# Mutating an antibody Fv against phosphoribosyl-AMP cyclohydrolase

The surface covered by this antibody Fv centered on a helix that mixed hydrophobic and charged side chains, flanked by strands and loops. It belonged to phosphoribosyl-AMP cyclohydrolase from Candidatus Altiarchaeales archaeon HGW-Altiarchaeales-1. All structures and binding changes were computed by a model, not measured.

Target sequence: MLKKRKIDNFDLYTVIAQDYKTNEILMVAYANDEAIIKTYETGKVYYFSTSRKQLWLKGETSGHFQYVKEIYIDCDGDVILYKIEQIGAACHTGNRSCFFRKIE

Starting Fv: VH: EVQLQQSGPELVKPGASVKMSCKASGYNLGKDLFHWNKQSHGKSLEWIGYILMVFEIAGYNHKFKGKATLTVDKSSSTAYMDVRTLTSEDSAVYYCGRRTKRGESYWGQGTTLTVSS VL: DVLMTQTPLSLPVSLGDQASISCRSSQTLSDDNGDAYLEWYLQKPGQSPKLLIYKTSQRFSGVPDRFSGSGSGTDFTLKISRVEAEDLGVYYCFQRYGDVPTFGGGTKLEIK

Folding the sequences together gives this model.
């Protein structure tokens, strides 16, 4: 049902995090099977960092955790959507959303 | 009330494979995480892995990768564990369990596996 | 993997005694929010393990209040204020914070 894609030589799921109240798109990241399972088990969002080659609990250092409210998949199973409660900023830059640079 | 009914005892020869089942009943079963544990006679428990029924995604203890395979059947709310290339060290009671989002954990009655020539 | 060390291995008691079981982990079980992912199970003879305590101190539904859990970081304790016959069996601590969830070796609570 869910489909992985090769990202930096890893087979990963694409994940979109969306604010559950405002519907703001906060960030896009990747997850392996372990990240999906730990997210489901704990209610806190985990990702997989290709640069660090390891599991990543979002907010583990900053306290800016993401708490899962709803989970969706797209029609083809290519992308997972987490509707979340975002504590603080989603982006390491300090912005609420990683999508803060407007082009048009 | 959550109930987990595991398949009956198995007596098998070394080198064979066995597939055991764990049928769940109750509300919203497709949203739960199923887990499996091994208990050798007189010893503590070892976590084998878990499977998320809604996505059919399994995670394994590295000690059991290639030894155990976890699957689910959503239509019957049944989790399965296949253990392959059996040796006497695989003789144990195998428990399935179900974990809720609150962190509560419910266990089946266990399936006894005896591997003997 | 996180090593879970339980003490004592055997705990003989008289009915009505207080009992205390210790569990120490080789790594912290607490996340940055202070949540500790430590559980306690009781396995009575011939039965499957039953959850008693989760998140260190939260009693599972139907568990009597004579059971209490405490601890943080690497050191955790299960206390039974007045041991009853139905409490006899093997107690296991269990962590599910690390990459591989692991059990302690067990503590047998038995009549002396």
């Amino acid at each position: 049902m869910l489909k992985k894609r090769k990202i930096d030589n890893f087979d990963l799921y694409t994940v979109i995090a969306q604010d559950y109240k405002t519907n703001e798109i906060l960030m896009v990241a990747y997850a392996n099977d372990e990240a999906i399972i730990k997210t489901y088990e704990t209610g806190k969002v985990y990702y997989f960092s290709t640069s660090r080659k390891q599991l990543w609990l979002k907010g583990e250092t900053s306290g800016h955790f993401q708490y899962v409210k709803e989970i969706y998949i797209d029609c083809d199973g290519d992308v997972i959507l987490y509707k979340i409660e975002q504590i603080g900023a989603a982006c390491h830059t300090g912005n609420r959303s990683c999508f803060f640079r407007k082009i048009e | 009330e959550v109930q987990l009914q595991q398949s009956g005892p198995e007596l098998v020869k070394p080198g064979a494979s066995v597939k055991m089942s764990c049928k769940a009943s109750g509300y919203n079963l497709g949203k739960d995480l199923f887990h499996w544990n091994k208990q050798s006679h007189g010893k503590s428990l070892e976590w084998i892995g878990y499977i998320l029924m809604v996505f059919e995604i399994a995670g394994y203890n590295h000690k059991f990768k290639g030894k155990a395979t976890l699957t689910v059947d959503k239509s019957s709310s049944t989790a399965y564990m296949d253990v392959r290339t059996l040796t006497s060290e695989d003789s144990a009671v195998y428990y399935c369990g179900r974990r809720t989002k609150r962190g509560e954990s419910y266990w089946g009655q266990g399936t006894t596996l005896t591997v003997s020539s | 993997d996180v090593l879970m060390t339980q003490t004592p291995l055997s705990l003989p008691v008289s009915l009505g005694d207080q009992a205390s079981i210790s569990c120490r982990s080789s790594q912290t079980l607490s996340d940055d929010n202070g949540d500790a992912y430590l559980e306690w199970y009781l396995q009575k003879p011939g039965q499957s393990p039953k959850l008693l305590i989760y998140k260190t101190s939260q009693r599972f539904s139907g568990v009597p209040d004579r059971f209490s859990g405490s601890g943080s970081g690497t050191d955790f304790t299960l206390k039974i204020s007045r041991v009853e016959a139905e409490d006899l069996g093997v107690y296991y601590c269990f962590q599910r914070y690390g990459d591989v969830p692991t059990f302690g070796g067990g503590t047998k609570l038995e009549i002396k």

Binder residues carry H: or L: for the heavy or light chain, and target residues have no prefix. Numbering is sequential along each chain. Each design was made from, and compared with, the best so far, called the incumbent.

## CDR-H2 and the target helix

Design 1 applied H:L52A + H:V54K to residues that both lay against Y40. The modelled interface deteriorated, and no reliable pose emerged. Shortening the leucine and adding a charge may have removed hydrophobic cover from the tyrosine ring.

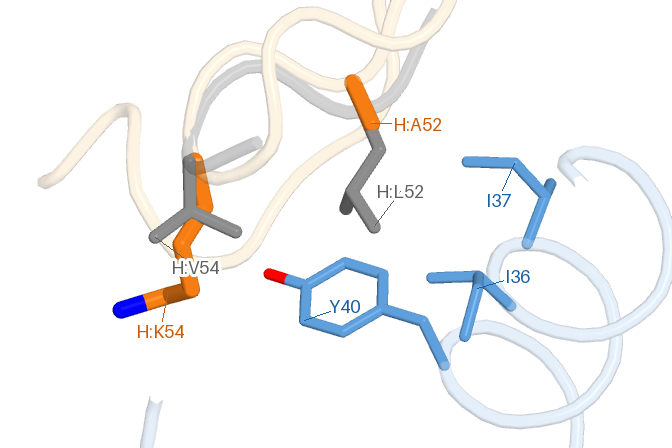
H:L52A + H:V54K near I36, I37 and Y40, with old side chains gray, new ones orange and target residues blue. These views use one predicted model apiece and draw its polar contacts as dashes; some don't hold up in repeat predictions, and the text doesn't count them.

Design 2 carried H:I57D + L:D99V. The isoleucine had nestled among Y13, D33, I36 and I37, while L:D99 sat near the like-charged E34. The pair was predicted to impair binding, and the Fv could not be placed with confidence. A carboxylate beside D33 plausibly cost more than any relief of repulsion at E34 repaid.

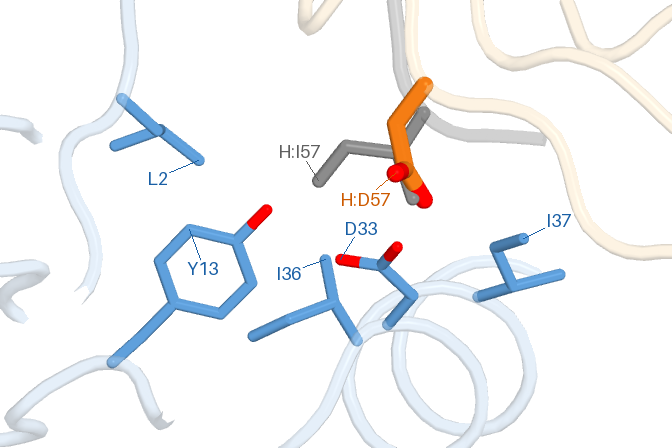
H:I57D, laid onto the earlier design's pose, near Y13, D33, I36 and I37.

In design 3, H:L52G + H:F55I + L:D99N altered the leucine on Y40, the phenylalanine touching L2, I36, I71 and I73, and the aspartate near E34. The modelled interface deteriorated. Its geometry was uncertain, but lost hydrophobic bulk in CDR-H2 was a possible cause.

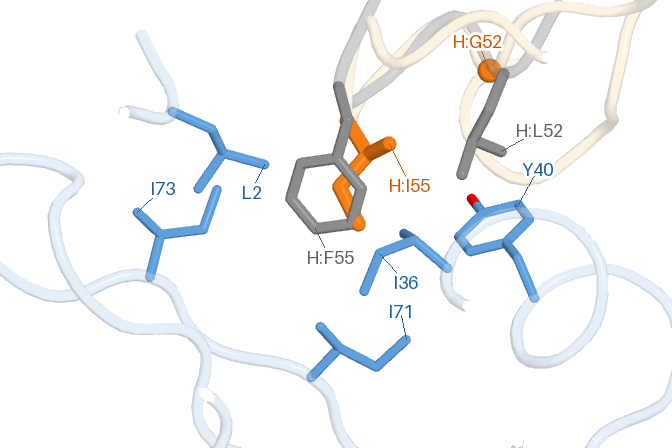
H:F55I + H:L52G with L2, I36, Y40, I71 and I73.

## CDR-H3, CDR-L1 and the surroundings of Y40

Design 4, H:K101R + L:D31E, changed a lysine resting on Y40 and an aspartate salt-bridged to K44. The modelled interface improved, and this design became the incumbent. H:R101 kept Y40 and hydrogen-bonded to the backbone of V68 and K69, while L:E31 traded the salt bridge for contact with L57. Elsewhere, L:Y37 gained T42 and H:F55 lost I71. A guanidinium group suits backbone carbonyls and may have helped, although neither mutation was tested alone.

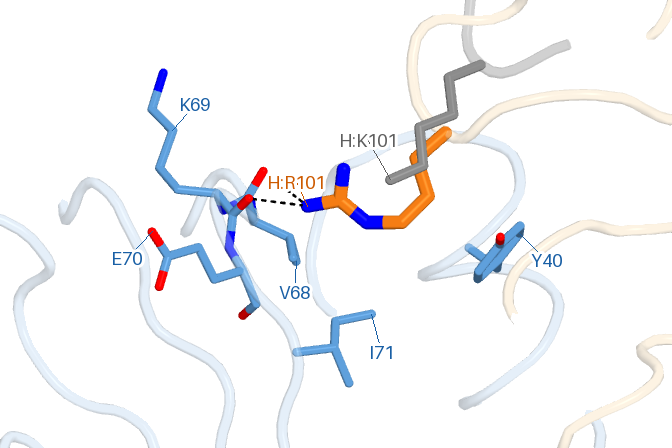
H:K101R with Y40, V68 and K69.

H:K31I + L:Y37S, design 5, replaced a lysine that now only grazed Y40 and the tyrosine on T42. Predicted binding was essentially unchanged, so the incumbent stayed. H:I31 also grazed Y40, L:S37 had no lasting contact, and H:F55 gained I80. Either the T42 contact mattered little or its loss was offset.

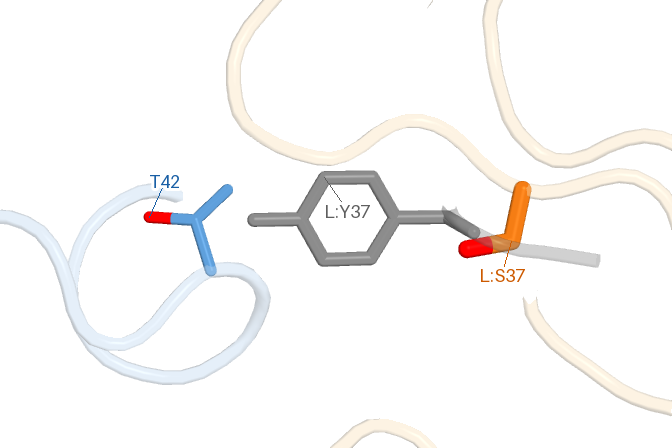
L:Y37S beside T42.

Design 6 introduced H:F55L + H:R101Y. The phenylalanine had touched L2, I36 and I73, and the arginine had engaged Y40 and the backbone of V68 and K69. The modelled interface held about level, and the incumbent was retained. H:L55 kept only L2, whereas H:Y101 preserved the Y40 contact and the bond to K69. Tyrosine seemed able to perform part of the arginine's role.

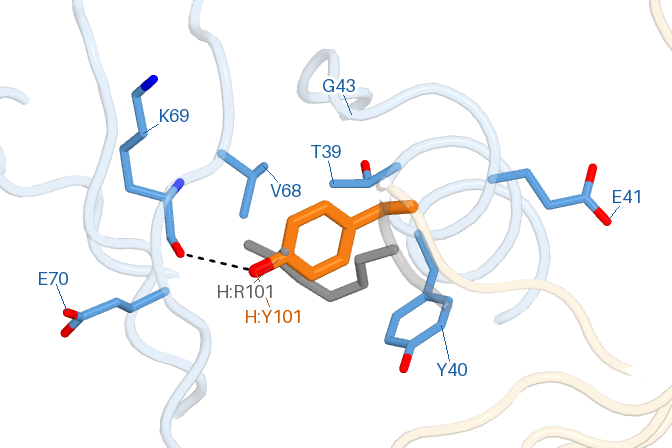
H:R101Y with Y40, G43, V68 and K69.

Design 7 combined H:L52D + H:R101G, replacing the leucine against I37 and Y40 and the same arginine. It was predicted to impair binding severely, and yielded no dependable pose. Burying a charge against hydrophobic residues while deleting the arginine side chain probably weakened both loops' hold around Y40.

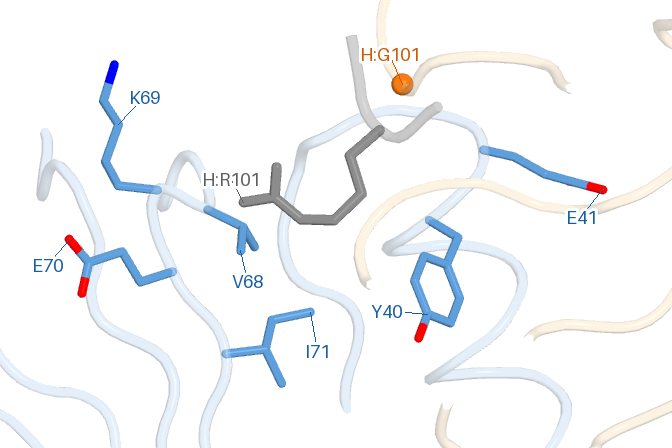
H:R101G with Y40, V68 and K69.

## The E60–F65 loop and the helix face

Design 8 made L:D32K + L:N33R + L:Y37F. L:D32 had lacked a stable contact, L:N33 had brushed K44 and F65, and L:Y37 had rested on T42. These mutations were predicted to improve binding and were carried forward. L:R33 lay along E60, G63 and F65 and hydrogen-bonded to the backbone of T61 and S62. L:K32 skimmed E60, L:F37 kept T42, L:E31 gained packing and a hydrogen bond with Y46, and H:F55 regained I71. The arginine's reach offered a likely explanation, but its share was not isolated.

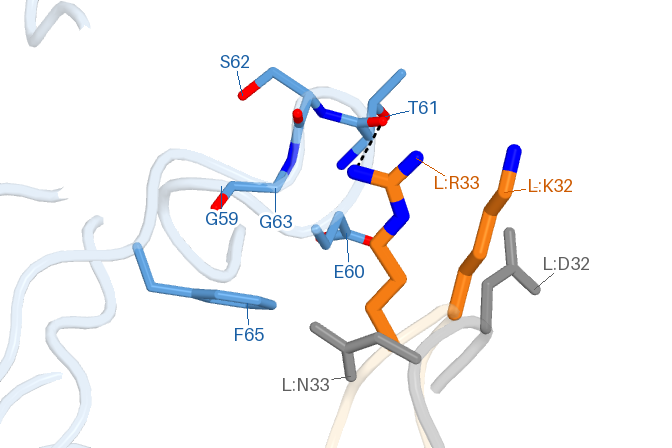
L:N33R + L:D32K beside E60, T61, S62, G63 and F65, with the old binder laid onto the new pose.

In design 9, H:K31H + H:I57V changed a lysine whose backbone bonded to Y40 and the isoleucine among Y13, D33, I36 and I37. The modelled interface deteriorated. H:H31 preserved the backbone bond, but H:V57 reached only D33, which suggested that the shorter side chain left the patch underfilled.

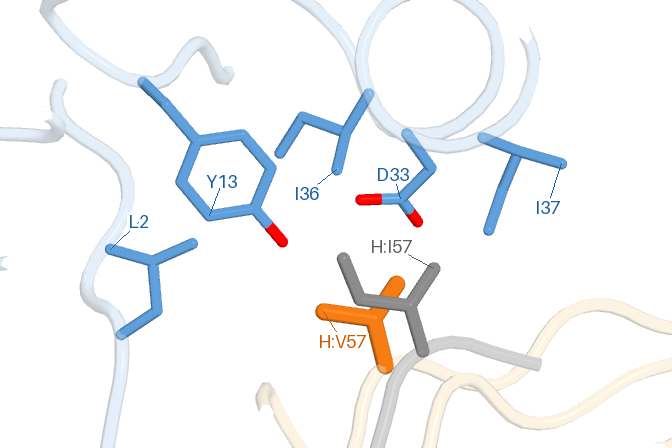
H:I57V with Y13, D33, I36 and I37.

Design 10 comprised H:K31N + L:R33K + L:R96G. The old residues had supplied, respectively, the backbone bond to Y40, the grip on the E60–F65 loop and a salt bridge to E41. The combination was predicted to impair binding. H:N31 touched Y40 without the bond, L:K33 only brushed L57 and E60, and L:G96 had no consistent partner. H:R99 also lost E41, and L:E31 lost Y46. Removing either arginine could have contributed.

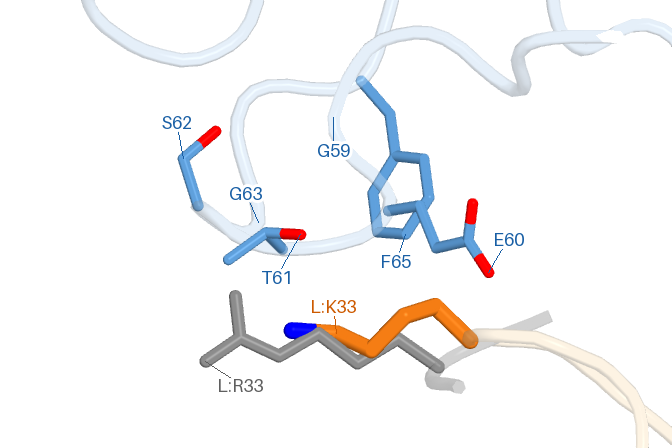
L:R33K beside E60, T61, S62, G63 and F65.

Design 11 was the single mutation H:L33V, at a leucine contacting I37 and E41. The modelled interface improved greatly, giving a new incumbent. Valine kept both partners, and nearby H:H35 gained a hydrogen bond to E41. H:F55 exchanged I36 for Y40, H:R101 exchanged Y40 for G43, and H:K31 lost its backbone bond. The smaller side chain may have let the helix settle more favorably against the heavy chain.

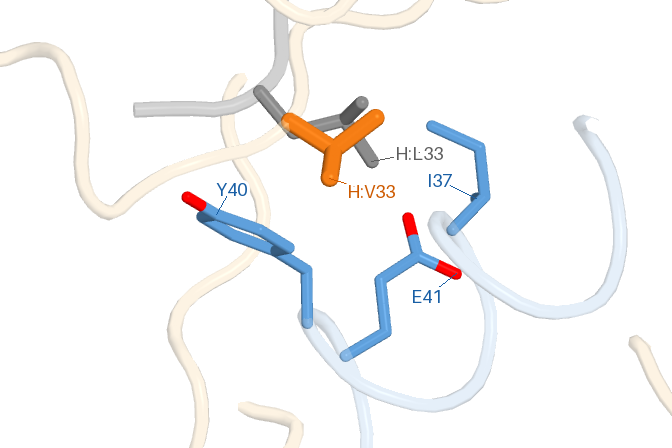
H:L33V with I37, Y40 and E41.

L:R33K + L:G34K, design 12, replaced the arginine lying along E60 to G63 and F65, and a glycine in marginal contact with L57. Here the modelled interface deteriorated. L:K33 retained only E60 and the bond to the T61 backbone, L:K34 formed a salt bridge with E60, and L:E31 lost Y46 and L57. The new charge pair apparently did not compensate for the reduced coverage.

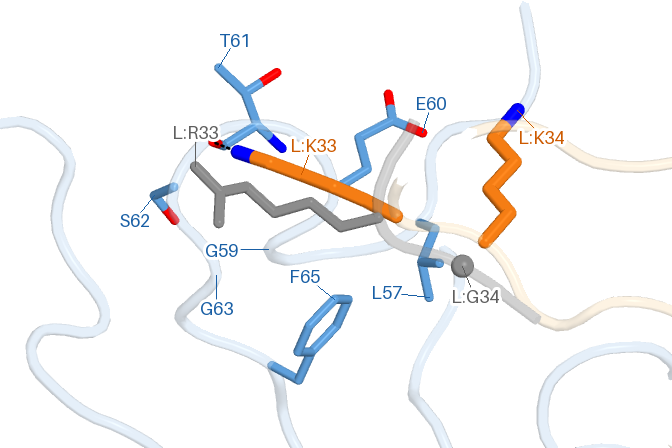
L:R33K + L:G34K with L57, E60, T61 and F65.

## The helix ends, near D33 and E41

Design 13 carried H:Y50L + H:I57K + H:T100M. The tyrosine had met I37, the isoleucine Y13, D33 and I36, and the threonine had grazed Y40 and E41. The set was predicted to impair binding sharply, and no trustworthy pose resulted. Lysine may have suited the largely hydrophobic patch poorly despite the nearby D33, though the other mutations could have shared the blame.

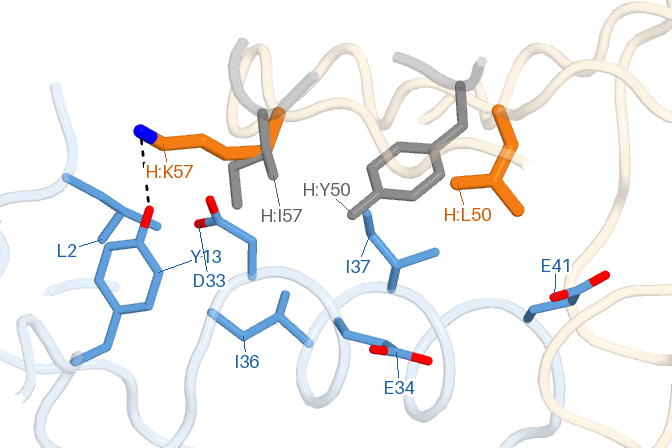
H:I57K + H:Y50L with Y13, D33, I36 and I37.

In design 14, H:R99S + H:G103K + L:F37L changed an arginine against E41, a glycine just reaching E41 and the phenylalanine on T42. The modelled interface deteriorated. H:S99 hydrogen-bonded to E41 and H:K103 to its backbone, while H:F55 regained I36 and H:R101 regained Y40. However, L:L37 merely brushed Y46, and L:E31 lost its bond to Y46 and approached the like-charged E60. These light-chain costs possibly outweighed the gains.

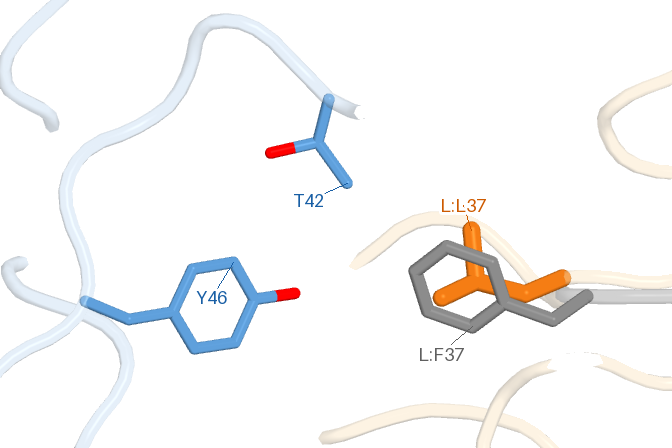
L:F37L with T42 and Y46.

Design 15 tested H:I57V alone, at the isoleucine touching Y13, D33 and I36. It was predicted to impair binding strongly. Valine kept D33 and met I37 but lost Y13 and I36, implying that isoleucine's extra carbon was needed to span the patch.

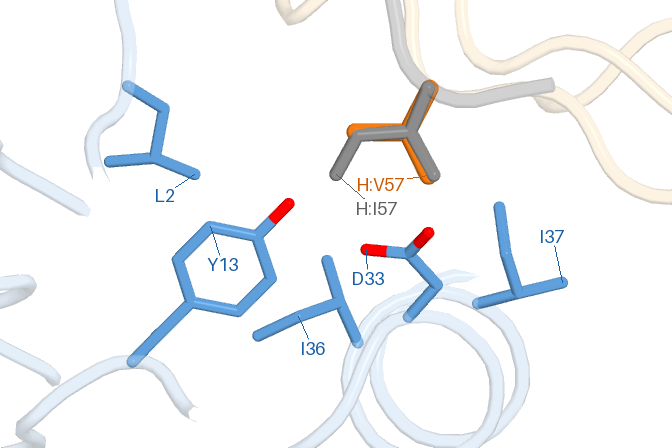
H:I57V beside L2, Y13, D33, I36 and I37.

Design 16 joined H:G30S + H:G103S + L:Y97L. H:G30 had made no persistent contact, H:G103 had grazed E41, and the backbone of L:Y97 had bonded to K38. The modelled interface improved, and the mutations were kept. H:S103 hydrogen-bonded to the backbone of E41 through both its own backbone and its side chain. H:S30 remained unengaged, and L:L97 preserved the K38 bond. H:R101 regained Y40 and L:K32 settled against E60, while L:E31 left L57 and E60. The bonds to E41 were a plausible but unproven source of the gain.

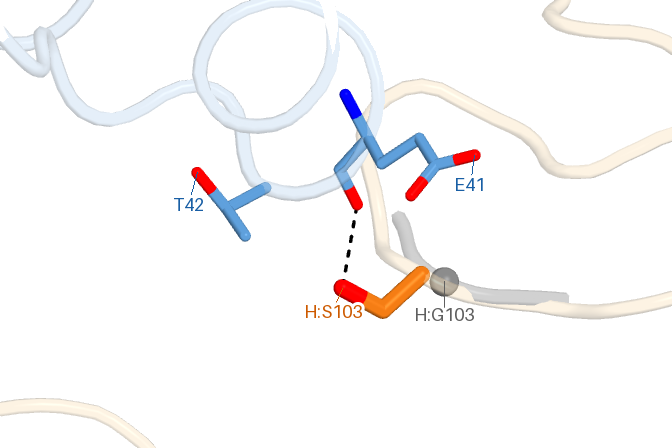
H:G103S with E41 and T42.

## The whole interface

Design 16 was the best overall, with a confidently modelled interface and far better predicted binding than the start. It carried H:G30S + H:L33V + H:K101R + H:G103S + L:D31E + L:D32K + L:N33R + L:Y37F + L:Y97L.

Final Fv: VH: EVQLQQSGPELVKPGASVKMSCKASGYNLSKDVFHWNKQSHGKSLEWIGYILMVFEIAGYNHKFKGKATLTVDKSSSTAYMDVRTLTSEDSAVYYCGRRTRRSESYWGQGTTLTVSS VL: DVLMTQTPLSLPVSLGDQASISCRSSQTLSEKRGDAFLEWYLQKPGQSPKLLIYKTSQRFSGVPDRFSGSGSGTDFTLKISRVEAEDLGVYYCFQRLGDVPTFGGGTKLEIK

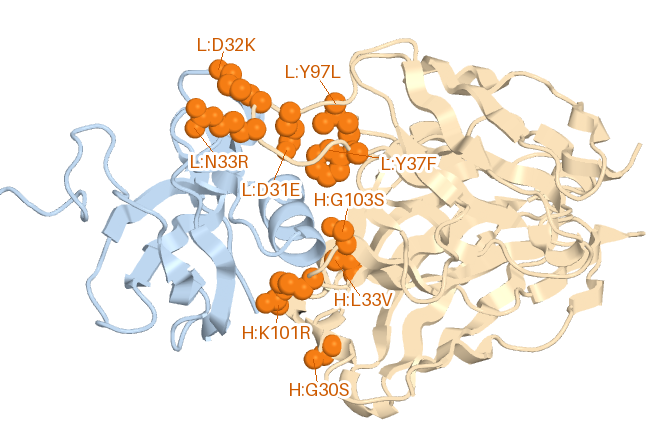
The final complex, with the target pale blue, the binder pale orange and side chains that differ from the start as orange spheres.

The predictions favored closely fitted hydrophobic side chains over the helix. The clearest evidence came from single mutations, which preferred valine to leucine at H:33 and isoleucine to valine at H:57. H:Y50, H:L52, H:V54 and H:F55 completed the cover of I37 and Y40, although leucine was tolerated at H:55 in one combination.

Around this core, the favored designs gave E41 polar partners in H:H35, H:S103 and L:R96. They reached target backbone with long hydrogen-bond donors, arginine at L:33 and arginine or perhaps tyrosine at H:101, and bonded L:E31 to Y46. These preferences were less certain because none was isolated. The predictions argued against shortening or charging H:57 and, within combined mutations, against tiny or acidic residues at H:52 and lysine at L:33.